The target is dihydrofolate reductase from Hyphomicrobiales: MTGLVLPSGLTLTQIVALDDDRGIGRAGKLAWHYPADLAYFRRMTLGRVLLMGRTTFESIGKPLPGRTSIVLTRQAPEAIDGVFFEQSYAAAFSRALELGAEELIVAGGCEIYAASRPHTDRIIATRIPGRHRCDVFLEPFPGSFQRTRYDQVGELRHEIWQRRTAC

The starting binder is a nanobody, numbered sequentially along its chain: QVQLVESGGGLVRPGGSLRLSCAASGSTVSDLIMGWYRQAPGKQRELVARILRNGNTKYADSVKGRFTISRDNAKNAVYLQMNSLKPEDTAVYYCNAIKSGLELKEYWGQGTQVTVSS

All structures and effects on binding here are computed predictions, not measurements.

Problem: Is the S100I+G101Y+E103I design predicted to bind more strongly or weakly than the starting nanobody?

Solution: Far more weakly. These CDR3 positions originally only graze target A90, with S100 also near target S94. The mutant has no reliable pose. The added bulk may crowd the helix, but no single mutation can be blamed.

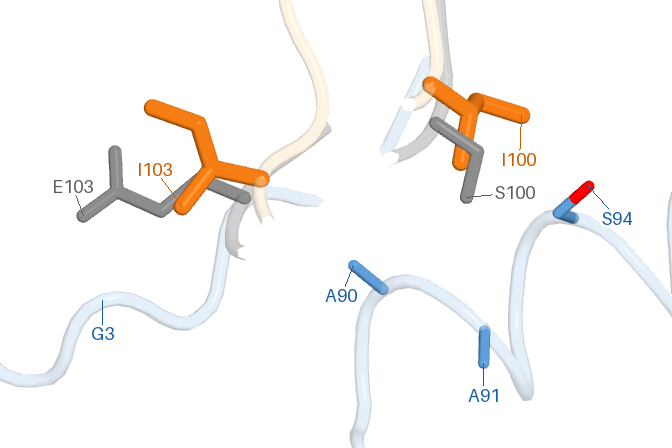
S100I and E103I near target G3, A90, A91 and S94, with old side chains gray, new ones orange and target residues blue. Only one of the repeated predictions is pictured each time, with dashes for its possible hydrogen bonds; the text follows the consensus of the predictions, so the two can differ.

Problem: Does I33S give the target a stronger predicted partner than the current lead?

Solution: No, a much weaker one. I33 in CDR1 rests against target L97 and E98. Serine probably offers too little nonpolar surface to cover that patch, and no dependable complex emerges.

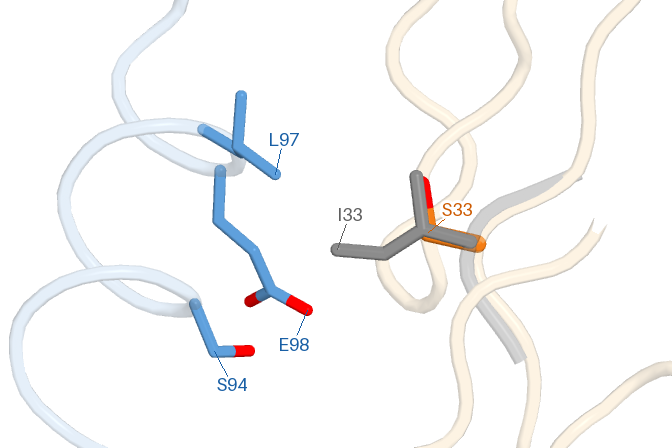
I33S overlaid on the lead's pose, beside target S94, L97 and E98.

Problem: Is S100G+G101Y expected to favour or disfavour binding?

Solution: It disfavours predicted binding. Light CDR3 contacts with target A90 and S94 give way to an uncertain pose. Both designs containing G101Y decline, hinting that the ring fits poorly, though glycine at 100 could also loosen the loop.

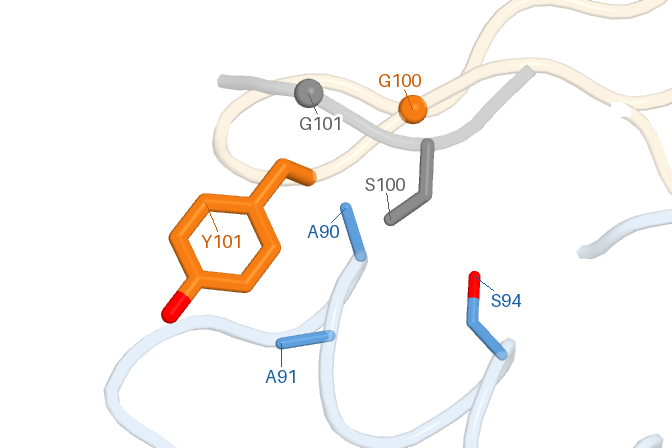
S100G and G101Y near target A90, A91 and S94.

Problem: What outcome for binding would you anticipate from I33N?

Solution: A large predicted decline. The packing against target L97 and E98 is again replaced by an unsettled pose. Asparagine is closer to isoleucine in size than serine is, so the position probably needs hydrophobic character as well as volume.

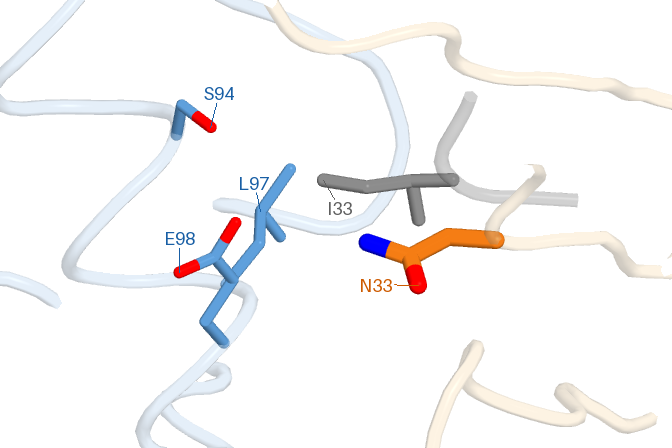
I33N beside target S94, L97 and E98.

Problem: Does R50T+R53Y make the modelled binder stick better?

Solution: No, predicted binding is much worse. In CDR2, R50 hydrogen-bonds to the backbone of target S8, while R53 hydrogen-bonds to target S94 and forms a salt bridge with target E98. The mutant cannot be placed with confidence. Threonine lacks arginine's reach and tyrosine its charge, and either could matter.

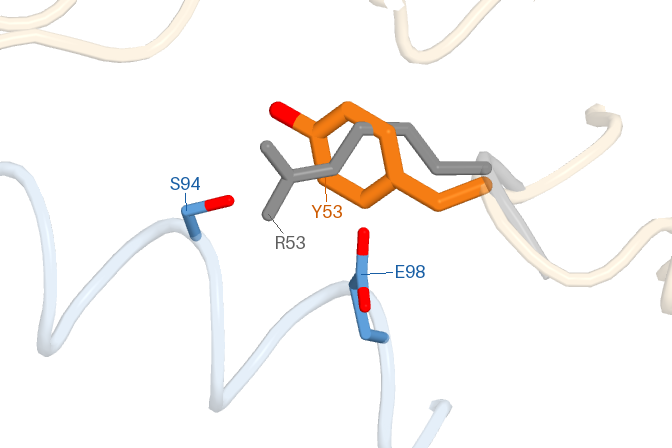
R53Y overlaid on the lead's pose, near target S94 and E98.

Problem: Does R50I+E106H render the binder less effective in the prediction?

Solution: Yes, far less effective. R50 hydrogen-bonds to the backbone of target S8, and E106 in CDR3 to both its backbone and side chain. Changing both plausibly undoes the hold on this loop, and no clear pose remains.

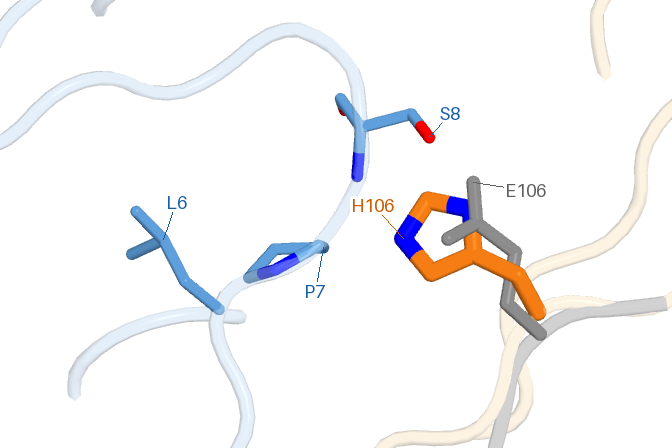
E106H overlaid on the lead's pose, beside target L6, P7 and S8.

Problem: Is T28S a stronger or weaker predicted binder than the current lead?

Solution: Neither, it is about on par, so the lead stays. This CDR1 position makes no steady target contact as threonine or serine, which probably explains why the methyl group is dispensable.

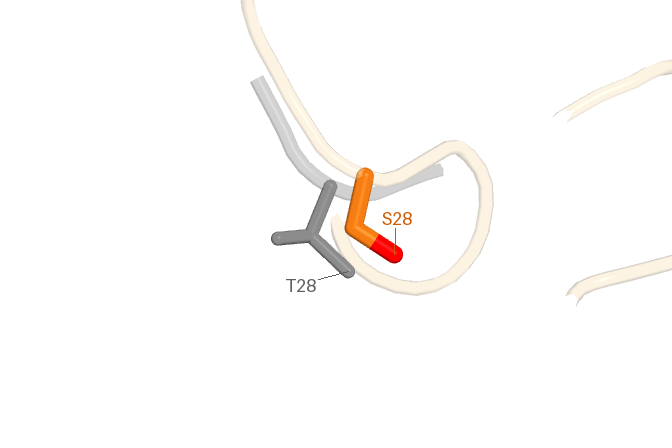
T28S, with no target residue close enough to draw.

Problem: Is R50K expected to give the target a stronger partner?

Solution: No, an equivalent one, and it is not kept. Lysine gives up the hydrogen bond to target S8 and only brushes target G9, L97 and A101. Binder L52 loses its packing on target E98, and binder K58 its salt bridge to target E102. New contacts may compensate: binder I98 meets target L97, while binder S100 packs against target S94 and hydrogen-bonds to target E98.

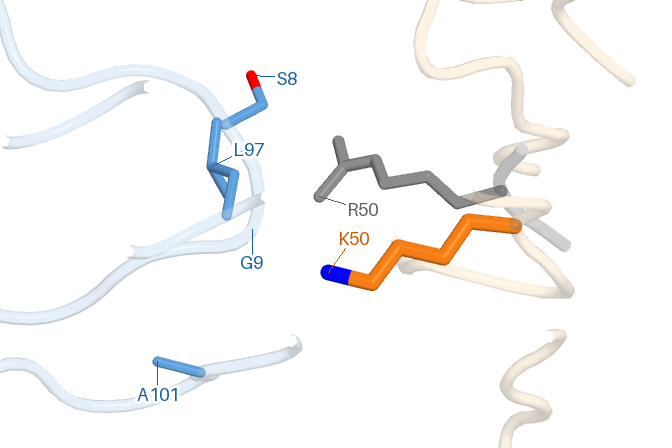
R50K near target S8, G9, L97 and A101.

Problem: Does K58T+L104N+E106L favour or disfavour modelled binding?

Solution: It strongly disfavours it. In the lead, K58 in CDR2 pairs with target E102, L104 in CDR3 nestles against target P7, A90, F93 and S94, and E106 holds target S8. The mutant has no reliable pose. Each replacement removes chemistry suited to its neighbours, but their effects cannot be separated.

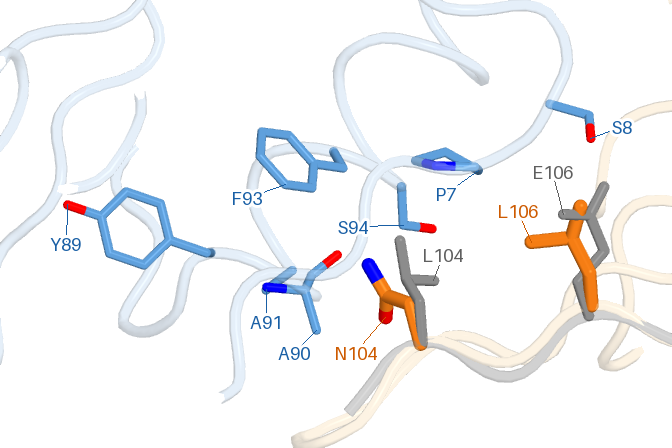
L104N and E106L overlaid on the lead's pose, near target P7, S8, A90, F93 and S94.

Problem: What would you anticipate from T28S+N54D+K58Q?

Solution: A predicted improvement, and this design becomes the current lead. Position 28 stays out of contact, and CDR2 position 54 loses its slight touch on target E98. Q58 trades the salt bridge with target E102 for a hydrogen bond to the backbone of target L97. Binder I33, R50 and R53 also shed contacts, so the interface does not readily explain the gain. T28S alone was neutral, which points tentatively to the other mutations.

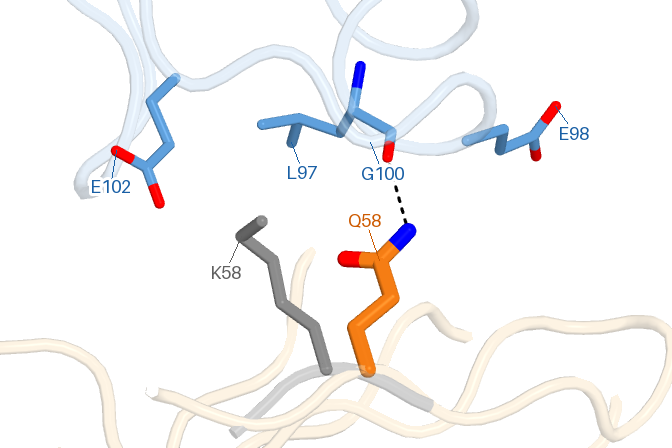
K58Q near target L97, E98, G100 and E102.

Problem: Is L52F+E106L predicted to make the binder stick better?

Solution: No, it makes binding far worse, leaving the pose uncertain. L52 in CDR2 lies against target E98, where phenylalanine may be too bulky. Leucine at 106 cannot reproduce glutamate's hydrogen bonds to target S8.

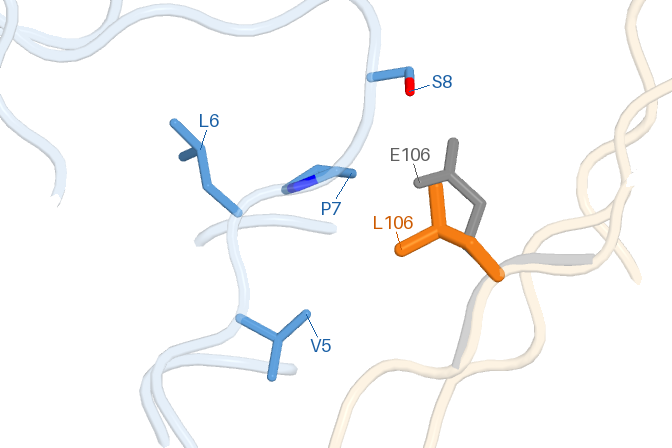
E106L overlaid on the lead's pose, beside target V5, L6, P7 and S8.

Problem: Does I98M+E103M+E106H make the modelled binder less effective?

Solution: Yes, much less effective, with no dependable complex. In CDR3, I98 only skims target P7 and L97, and E103 skims target T2 and A90. E106 is far more engaged, through target S8, so its replacement is the likeliest cause, though untested alone.

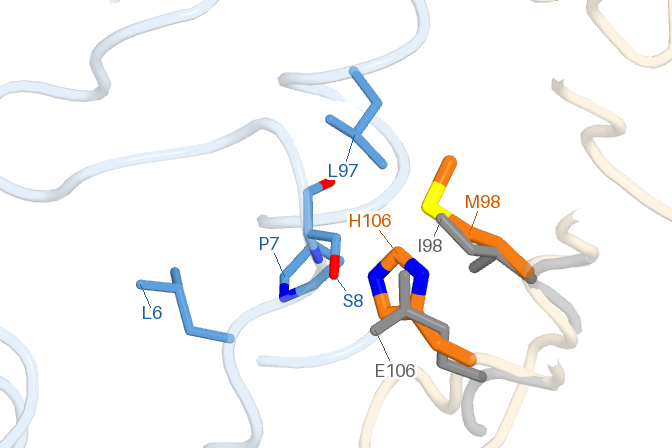
E106H and I98M overlaid on the lead's pose, near target L6, P7, S8 and L97.

Problem: Is L102N+L104G+E106L predicted to be stronger or weaker than the current lead?

Solution: Far weaker. Originally L102 in CDR3 brushes target S88 and A90, L104 covers target P7 and A90, and E106 holds target S8. The mutant adopts a different pose: N102 grazes target residues including F85 and E86, the G104 backbone hydrogen-bonds to target R95, and L106 lies against target F84, R95, E98 and L99. These contacts apparently cannot replace the original ones.

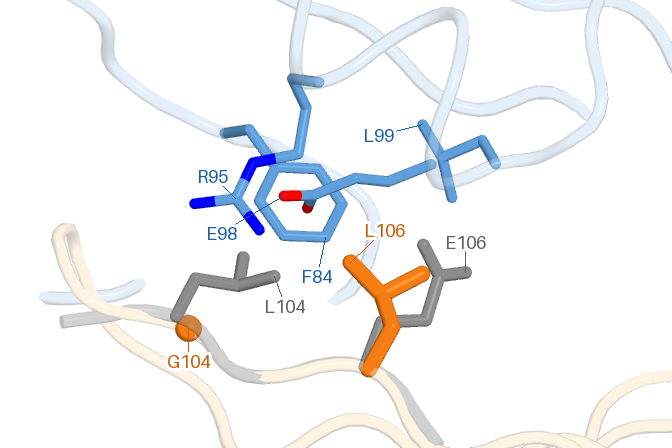
E106L and L104G with the old binder overlaid on the new pose, near target F84, R95, E98 and L99.

Problem: Would G101S+L104R+E106N give the target a stronger predicted partner?

Solution: No, a much weaker one, without a clear pose. G101 only grazes target S88 and A90. Arginine brings charge to the nonpolar patch at target P7 and A90, and asparagine may be too short to hold target S8 as glutamate does.

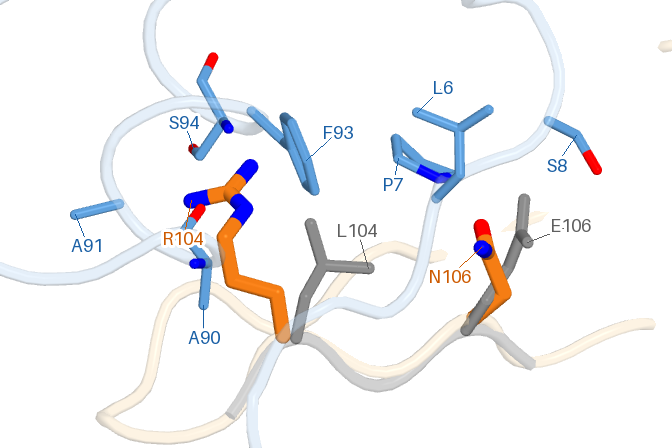
L104R and E106N overlaid on the lead's pose, near target P7, S8, A90 and F93.

Problem: Is S100V expected to favour or disfavour binding?

Solution: It favours predicted binding and joins the lead. Serine only skims target A90, A91 and S94, whereas valine packs against S94, and binder E103 gains contact with target G3. A compact nonpolar group seems to fill a gap beside the helix. The earlier isoleucine came with other mutations, so it sets no firm size limit.

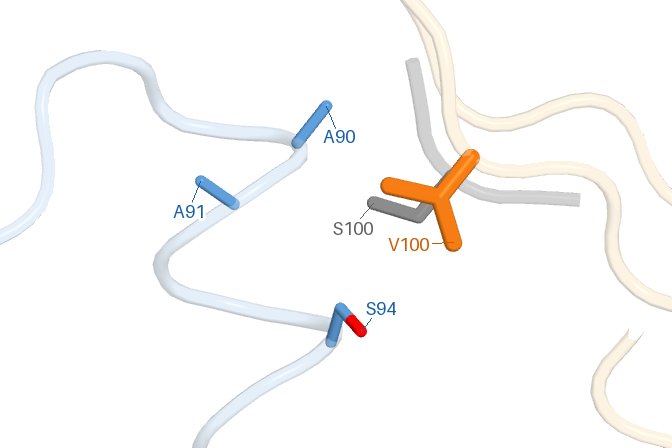
S100V beside target A90, A91 and S94.

Problem: What outcome would you anticipate from L52V+Q58K?

Solution: A predicted improvement, and both mutations are carried forward. V52 keeps leucine's packing on target E98. Restored K58 exchanges the hydrogen bond to target L97 for one to the backbone of target G100 and recovers the salt bridge with target E102. Binder I33 now packs against target S94 and L97, and R50 regains target S8, although E103 leaves target G3. The smaller valine may let the surfaces settle together, but neither mutation is tested alone.

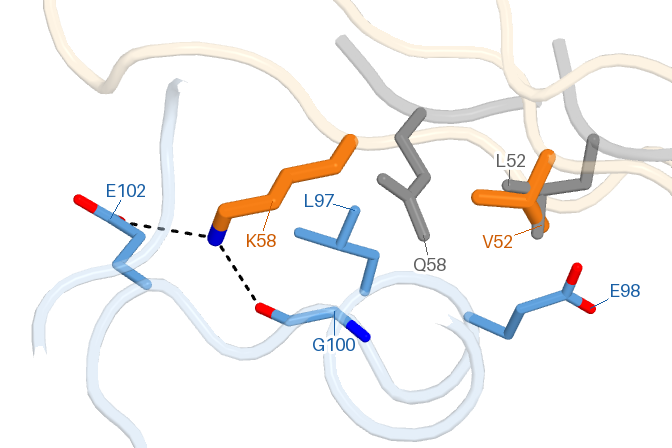
L52V and Q58K near target L97, E98, G100 and E102.

Problem: Does I98Y make the binder stick better in the prediction?

Solution: No, it makes binding far worse. Where isoleucine only skims target P7 and L97, tyrosine packs against both and hydrogen-bonds to the backbone of target G9. Binder I33 and L104 gain packing too. However, framework Y37 and CDR2 R50 lose their hydrogen bonds to target S8, suggesting that the ring disturbs a more valuable arrangement.

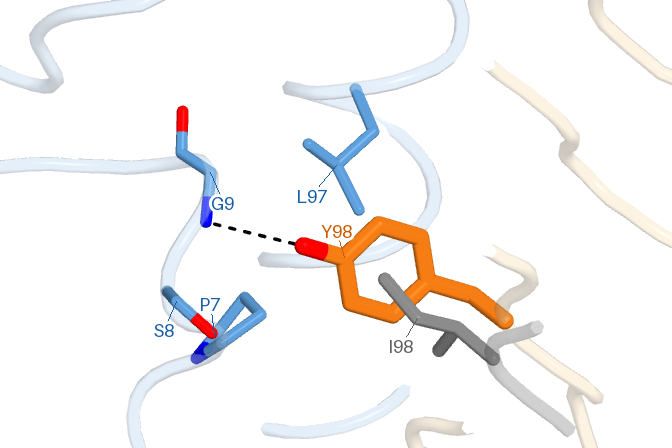
I98Y near target P7, S8, G9 and L97.

Problem: Is R53E expected to render the binder less effective?

Solution: Yes, far less effective. The salt bridge from R53 to target E98 gives way to neighbouring negative charges, which probably repel.

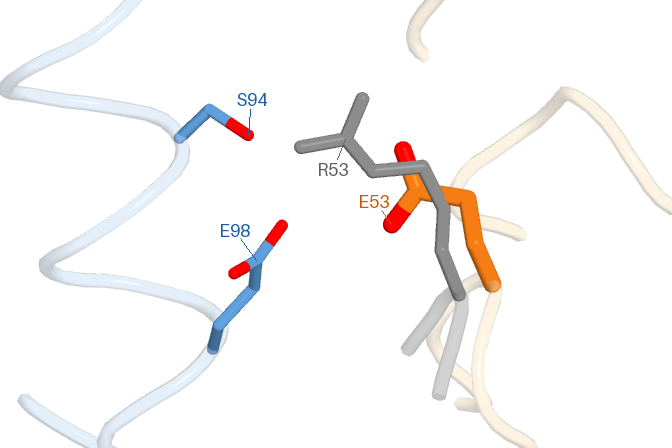
R53E near target S94 and E98.

The best design carries T28S+L52V+N54D+S100V, with position 58 back to lysine. It has a confidently modelled interface and is predicted to bind far better than the start.

Its sequence is: QVQLVESGGGLVRPGGSLRLSCAASGSSVSDLIMGWYRQAPGKQRELVARIVRDGNTKYADSVKGRFTISRDNAKNAVYLQMNSLKPEDTAVYYCNAIKVGLELKEYWGQGTQVTVSS

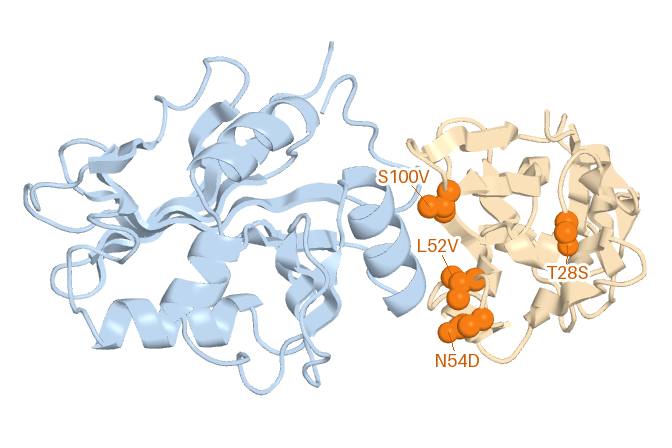
The final complex, with the target pale blue, the binder pale orange and side chains that differ from the start as orange spheres.

Against the target's helix, the predictions favour nonpolar binder side chains: I33 on S94 and L97, V52 on E98, V100 on S94, and L104 on A90, F93 and nearby P7. They favour positive charge from binder R53 facing target E98. Binder K58 pairs with target E102, though that bridge appears less essential. At target S8, they favour hydrogen bonds from binder E106, Y37 and R50, with framework W108 packed alongside; lysine is tolerated at 50.

They disfavour small polar residues at binder position 33, glutamate at 53 and tyrosine at 98. Replacing G101, L104 or E106 also looks risky, although these were only changed in combination. Binder D54 is retained despite lying near the like charge of target E98, so its own benefit is uncertain. Extra contacts appear to help most when they leave the hold on target S8 intact.